The target is a nuclear transport factor 2 family protein from Gammaproteobacteria.

Target sequence: MGFLKEFVEDYPEYSYDVKHIYADGDYVIFHSHATLNKDDRGNDEKGMNIIDNWRLENGRIVEHRDSIQALDGFMRFYSMISGGNIRNENGVF

Starting minibinder: GKTAADYLFGIGYHRRDARRPKGYDDPDFRRLSIYLKGLLSSSVRPNISQRDLREIADALQRYRDSGDPAAKQFLKDKLEELAESNPEFAALIN

Folding the sequences together gives this model.
């Protein structure tokens, strides 16, 4: 069974939800919310804040980079005590 | 600022189906979004344009928000195009 098909079956409530798309020159960025549980969908205090950055050349993706921020748990707490802003007045998404 | 009423009404609104984006309860939305994201991020670099990526993101948002059948069909067609153009992609989703 294919890897993505296995993932979808193994994590039956996992969801990837594109909130914003940006593009400039050869780059495309998706700003998305991923959640493990169905009840967390739309709740910006749960799941992951994901930035996917692709660079394209001649109609082909040639680079992919991502950044993933946990929206709850210890890493959220750690970011707060280290002086970083976890949320701003515009929210996460 | 938010009041206690704002929080209570917000809780109630989160539970009402009429306000919840239709894609949040649609297994086809989650499957299409996961497959398309996974293929676009795989080590096998797909042939896809910047315009295609913009159209995919827009269709995902419309399908999530309203269950738009044209957006759903567009996403299915794009997934099929990617899988047909690259046997390694077909292997990831089959």
């Amino acid at each position: 069974m294919g890897f993505l098909k296995e993932f979808v079956e193994d994590y039956p409530e996992y969801s990837y939800d594109v909130k914003h798309i940006y593009a400039d020159g050869d780059y495309v960025i998706f700003h998305s919310h991923a959640t493990l549980n169905k009840d967390d969908r739309g709740n910006d205090e749960k799941g992951m804040n994901i930035i996917d950055n692709w660079r394209l050349e001649n109609g082909r993706i040639v680079e992919h980079r991502d950044s993933i921020q946990a929206l709850d748990g210890f890493m959220r707490f750690y970011s707060m005590i280290s002086g970083g802003n976890i949320r701003n007045e515009n929210g996460v998404f | 600022g938010k009041t206690a009423a704002d929080y209570l009404f917000g809780i109630g609104y989160h539970r009402r189906d009429a306000r919840r984006p239709k894609g949040y309860d649609d297994p086809d939305f989650r499957r299409l979004s996961i497959y398309l994201k996974g293929l676009l991020s795989s080590s096998v670099r797909p042939n896809i344009s910047q315009r295609d990526l913009r159209e995919i993101a827009d269709a995902l948002q419309r399908y999530r928000d309203s269950g738009d059948p044209a957006a759903k069909q567009f996403l299915k067609d794009k997934l099929e195009e990617l899988a047909e153009s690259n046997p390694e992609f077909a292997a990831l989703i089959n």

All structures and binding effects here, however plausible, are computed predictions, not measurements.

Round 1, F9Y, likely makes the binder looser than the starting design. Neither Phe9 nor Tyr9, in the binder's first helix, keeps steady contact with the target. Binder Gln61 gains a hydrogen bond to the backbone of target Val18, so the contacts do not explain the decline.

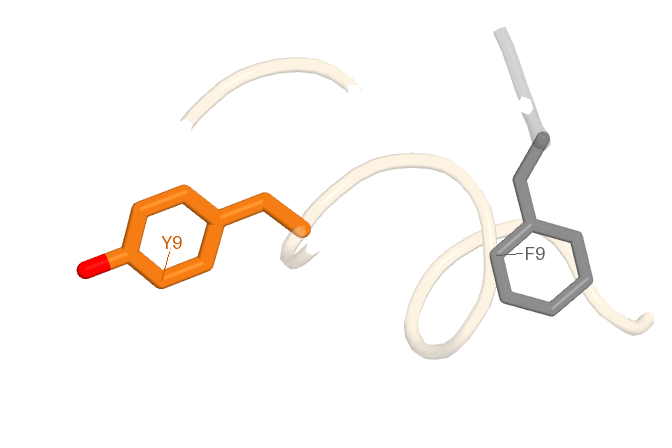
F9Y, with the old binder overlaid on the new pose and no target residue near enough to draw; close-ups show old side chains in gray, new ones in orange and target residues in blue. In every panel, a dashed line is a polar contact in that particular model; some don't hold up in repeat predictions, and the text doesn't count them.

Round 2 tries Y24E, and all told, this variant is predicted to bind much more weakly. The binder's loop residue Tyr24 hydrogen-bonds to target Asp17 and Lys19. Glu24 bonds to target Ser15 instead and brings a negative charge near Asp17, a repulsion that may contribute. The binder also moves, and its Asp25 trades a salt bridge with target Lys38 for one with Arg41.

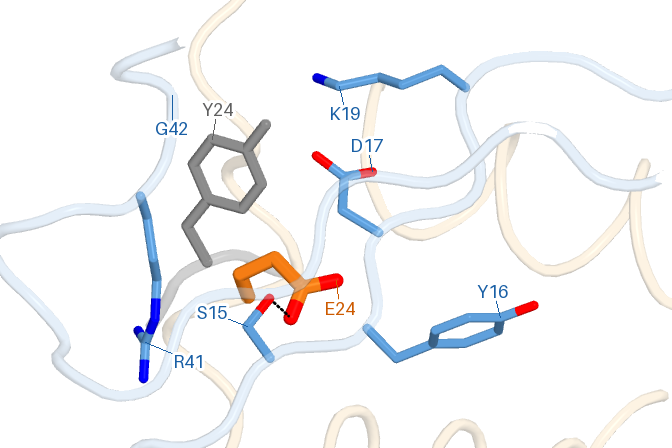
Y24E with target Ser15, Tyr16, Asp17, Lys19, Arg41 and Gly42.

If Y35I/N94W is introduced in round 3, the expected verdict is impaired binding. Tyr35, in the binder's second helix, lies against target Leu4, Lys5 and Val8, whereas the shorter Ile35 only grazes Leu4 and Val8. At the binder's tail, Trp94 makes a backbone hydrogen bond with target Gly2, which Asn94 merely brushes. Lost hydrophobic coverage is a plausible cause, but the swaps are not tested separately.

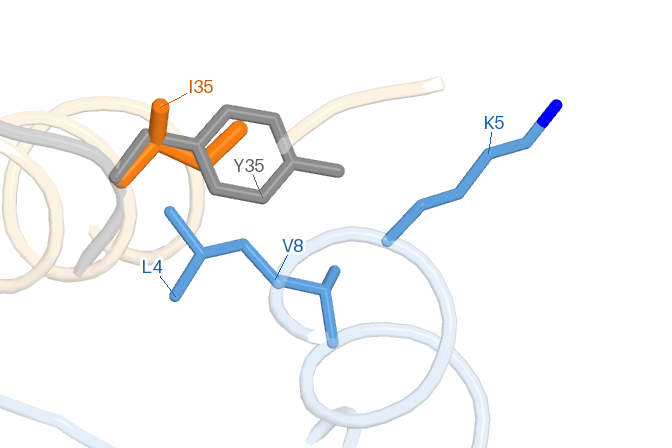
Y35I with target Leu4, Lys5 and Val8.

In round 4, predicted binding by the L92I variant trails far behind the best design so far, still the starting one. Leu92, in the binder's fifth helix, rests against target Leu4 and makes backbone hydrogen bonds with Phe3, Leu4 and Lys5. With Ile92, the binder cannot be placed reliably. Isoleucine branches closer to the backbone and may disturb this geometry.

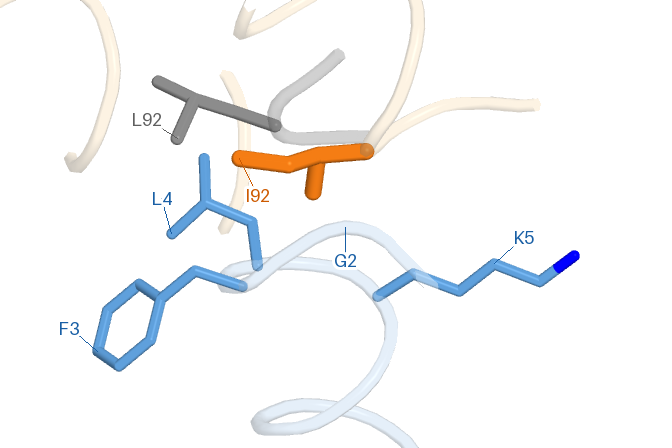
L92I overlaid on the earlier design's pose, with target Gly2, Phe3, Leu4 and Lys5.

Following L40P/S49L in round 5, the modelled complex shows greatly impaired binding. Leu40, in the binder's second helix, contacts target Trp54 and Ile61 and hydrogen-bonds to Trp54 through its backbone. The binder's loop residue Ser49 only skims target Leu56 and Gly59. The variant has no dependable placement. Proline tends to disrupt helices, making it a suspect, though Leu49 may contribute.

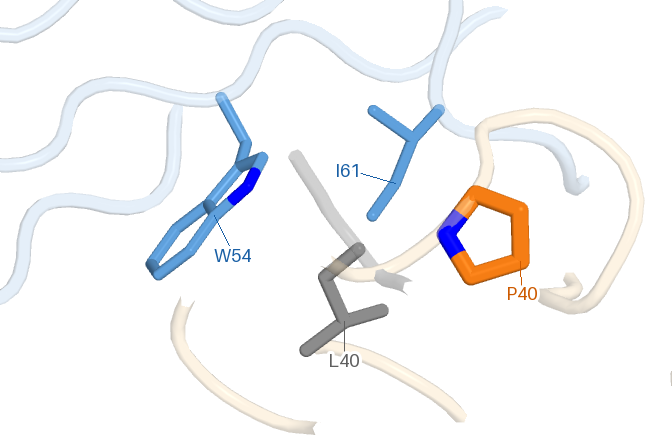
L40P with target Trp54 and Ile61.

Round 6, D25E/S41V, likely makes the binder far looser. Binder Asp25 forms a loop salt bridge with target Lys38, and Ser41, in the second helix, hydrogen-bonds to target His64. Glutamate keeps the charge but reaches further, while valine removes the hydroxyl. Either could matter, and the variant's position is too uncertain to tell.

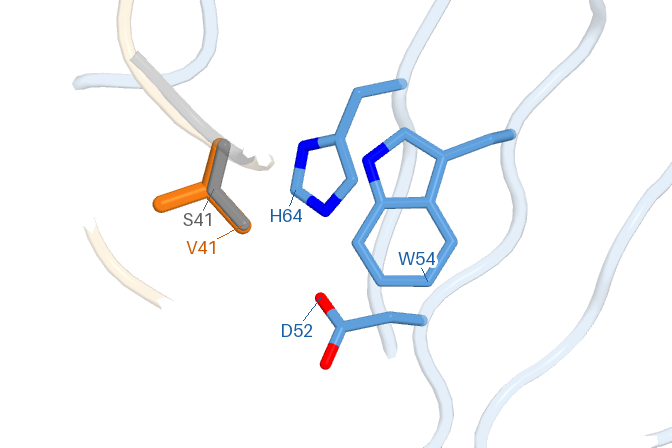
S41V with target Asp52, Trp54 and His64.

Round 7 brings P46S, and overall the variant is expected to bind much more weakly. The binder's loop residue Pro46 sits against target Ile61, and their backbones share a hydrogen bond. No convincing arrangement emerges with Ser46. Proline's ring probably holds the loop in shape while supplying a nonpolar surface.

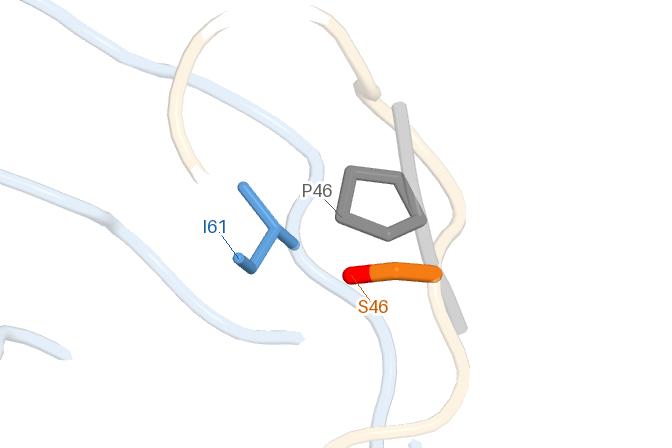
P46S with target Ile61.

With R54T/A91R in round 8, the predicted verdict is severe impairment. Arg54, in the binder's third helix, leans on target Ile21, and Ala91, in the fifth, lightly touches target Gly2 and Phe3. The variant's binding mode is unresolved. Threonine may fall short of Ile21, or arginine may crowd the target's N-terminus.

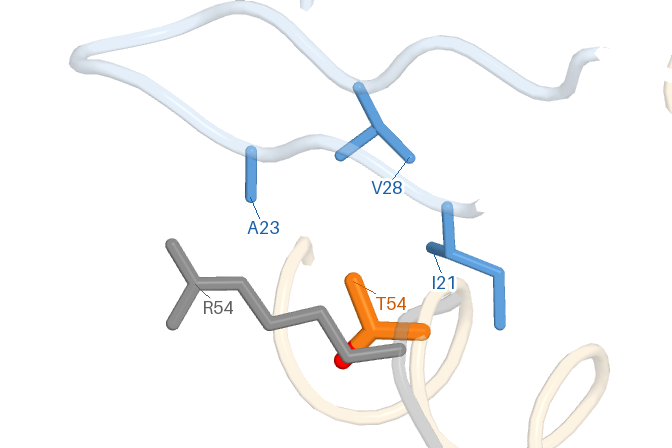
R54T with target Ile21, Ala23 and Val28.

In round 9, computed binding by the Y24W variant trails that of the best design so far. Like tyrosine, binder Trp24 contacts target Arg41 and Gly42 and hydrogen-bonds to Asp17, but the bond to Lys19 disappears. Binder Asp25 again switches from target Lys38 to Arg41. The larger ring may fit this loop arrangement less well.

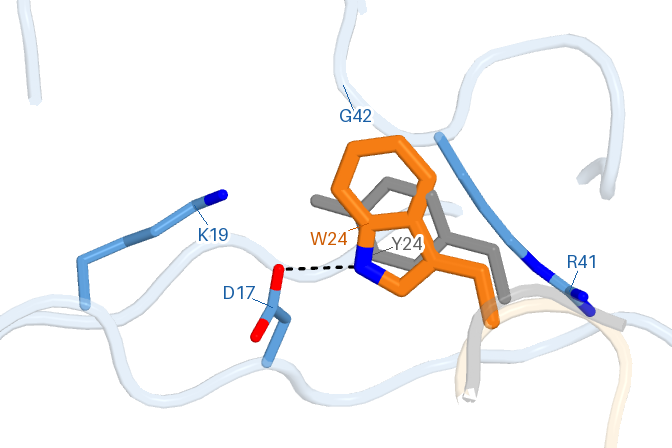
Y24W with target Asp17, Lys19, Arg41 and Gly42.

After R45W/P46F in round 10, the complex is predicted to show sharply impaired binding. The binder's loop residues Arg45 and Pro46 cover target Ile61, with Arg45 also reaching Val62. The aromatic pair yields no trustworthy placement. As with P46S, losing proline may unsettle the loop, although Trp45 could share the blame.

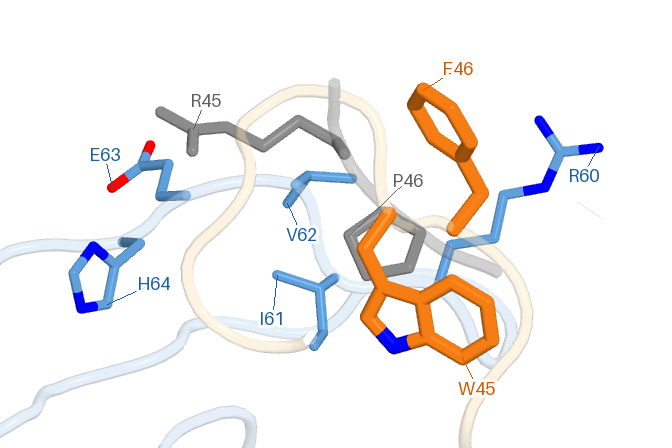
R45W/P46F with target Arg60, Ile61, Val62, Glu63 and His64.

Round 11, S33V, likely makes the binder tighter. Ser33, in its second helix, hydrogen-bonds to the backbone of target Tyr16, whereas Val33 nestles against that residue, a nonpolar contact that may suit the aromatic neighbour better. Binder Arg16, Arg20 and Pro21 gain contacts with target Asn43, Arg41 and Asp17, respectively, while Tyr24 loses its bonds to Asp17 and Lys19. S33V is carried forward in the new best design so far.

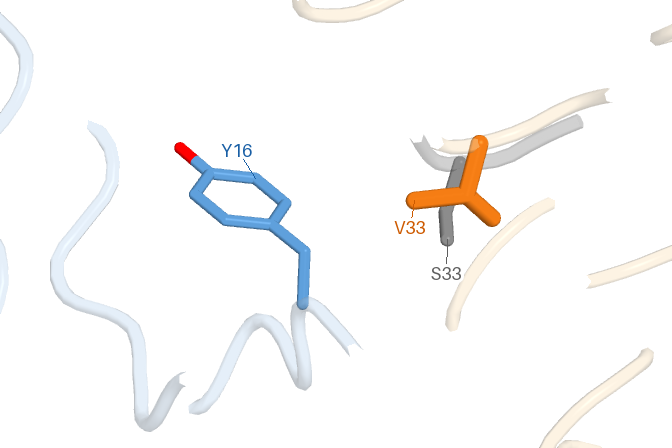
S33V with target Tyr16.

Round 12 adds L53W/D58M, both in the binder's third helix, and on balance the variant is modelled to bind far more weakly. Leu53 contacts target Val28, Phe30 and Trp54, and Trp53 extends this to Leu56 and Ile61. Met58 loses Asp58's faint contact with target Ile21. The binder repositions, its Arg16 and Pro21 lose contacts, and its Arg64 approaches the like-charged target Lys19. Tryptophan's bulk may force the move, but its effect is not isolated.

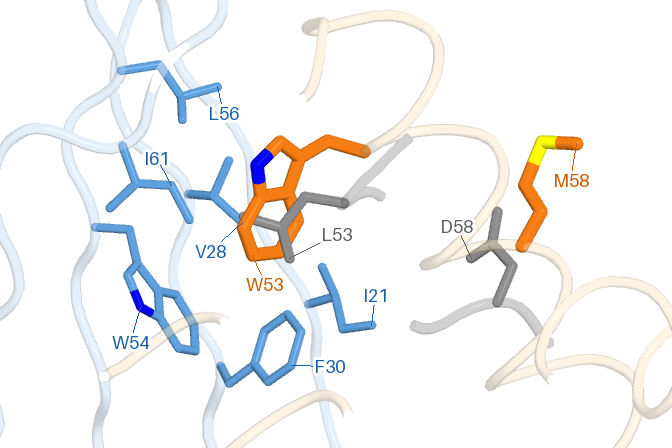
L53W/D58M with target Ile21, Val28, Phe30, Trp54, Leu56 and Ile61.

If N94Q is introduced in round 13, the expected verdict is essentially no change. Both amides at the binder's tail only brush target Met1, Gly2 and Lys5, so the extra length seems to matter little. The swap is not kept.

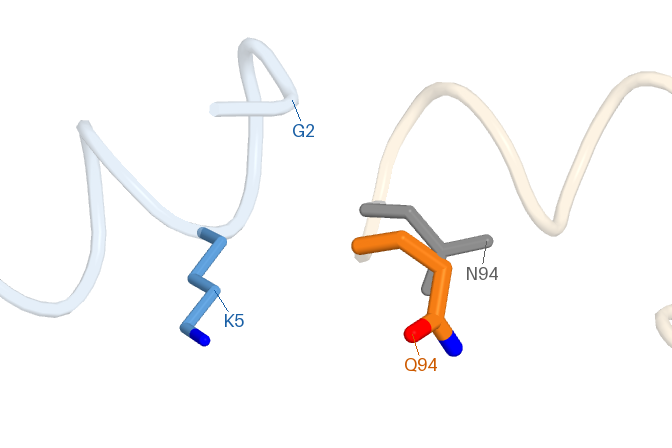
N94Q with target Gly2 and Lys5.

In round 14, predicted binding by the S85R variant falls behind the best design so far. Neither side chain, in the binder's fourth helix, steadily contacts the target. However, binder Leu40 loses contact with target Ile61, and Ser41 loses its hydrogen bond to target His64, suggesting an indirect effect.

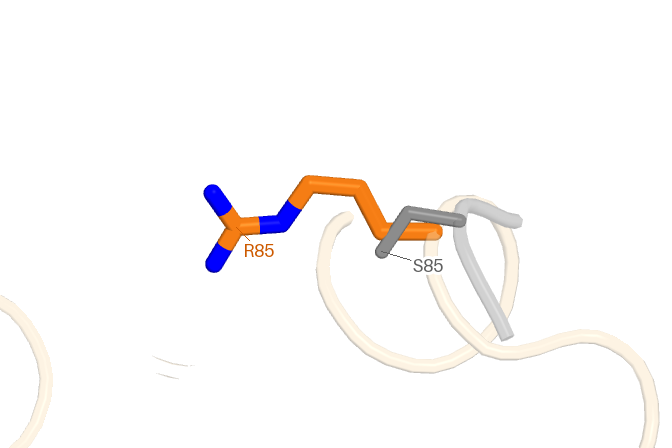
S85R, with no target residue near enough to draw.

Following R15M/Y24N in round 15, the modelled complex shows greatly improved binding. Arg15, in the binder's first helix, has no lasting target contact, but nonpolar Met15 meets target Val18. Binder Tyr24 touches target Ser15, Tyr16, Asp17 and Arg41, while Asn24 disengages. The binder settles differently, bringing its Ala4 to target Gly59 and its Leu8 to Val28 and Phe30. This hydrophobic engagement plausibly outweighs the lost loop contacts, though neither swap can take sole credit. Both join S33V in the best design so far.

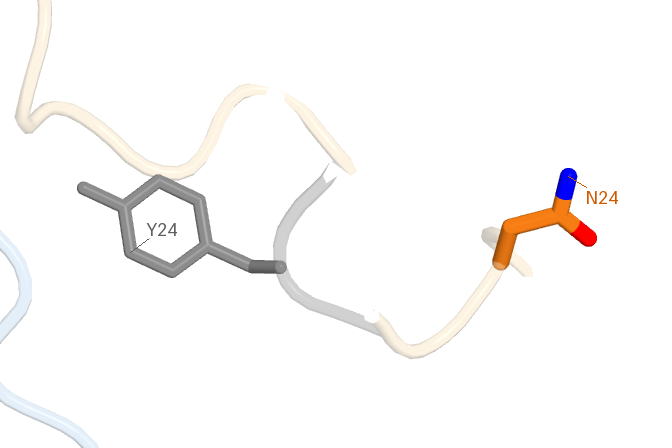
Y24N, with the old binder overlaid on the new pose and no target residue near enough to draw.

Round 16, P46A, likely makes the binder much looser. Binder Pro46 still rests against target Ile61, and the Ala46 variant cannot be located with confidence. Small polar, aromatic and small nonpolar replacements have all fared poorly, the aromatic one alongside another swap, which points to a need for proline's shape and rigidity.

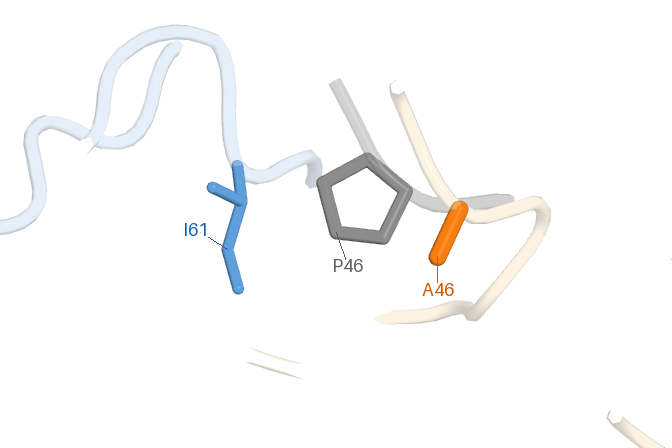
P46A overlaid on the earlier design's pose, with target Ile61.

The best design overall is R15M/Y24N/S33V, predicted to bind far better than the start through a confidently modelled interface.

Final sequence: GKTAADYLFGIGYHMRDARRPKGNDDPDFRRLVIYLKGLLSSSVRPNISQRDLREIADALQRYRDSGDPAAKQFLKDKLEELAESNPEFAALIN

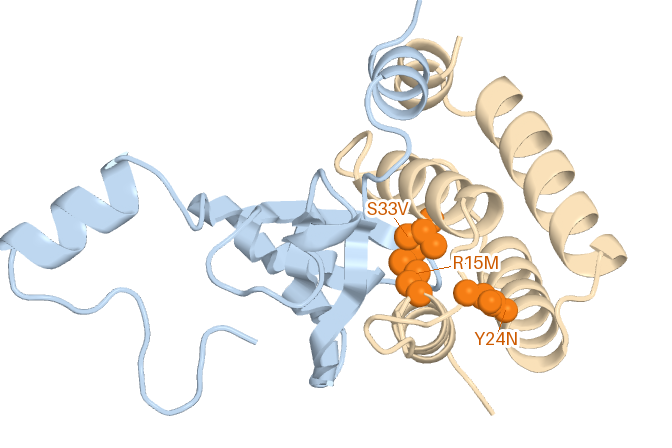
The whole final complex, with the target pale blue, the binder pale orange and side chains that differ from the start as orange spheres.

The predictions favor nonpolar coverage of this target's strands. Binder Leu8 covers target Val28, Phe30 and Trp54, Phe9 covers Ile21, Tyr22 and Ala23, Met15 meets Val18, Leu40 meets Trp54, and Pro46 meets Ile61. The target's helix around Leu4 and Val8 takes hydrophobic and aromatic partners in binder Ile34, Tyr35 and Leu92, the last also supplying backbone hydrogen bonds. Binder Lys37 and Asp25 add salt bridges to target Asp52 and Arg41, respectively.

Valine is favored over serine at binder position 33, although it makes no steady target contact in the final model. Position 24 need not touch the target when asparagine there accompanies Met15. The predictions argue against replacing binder Pro46, putting isoleucine at 92, or putting glutamate or tryptophan at 24. With less certainty, because these swaps come in pairs, they discourage proline at 40, a smaller side chain at 35 and extra bulk at 53.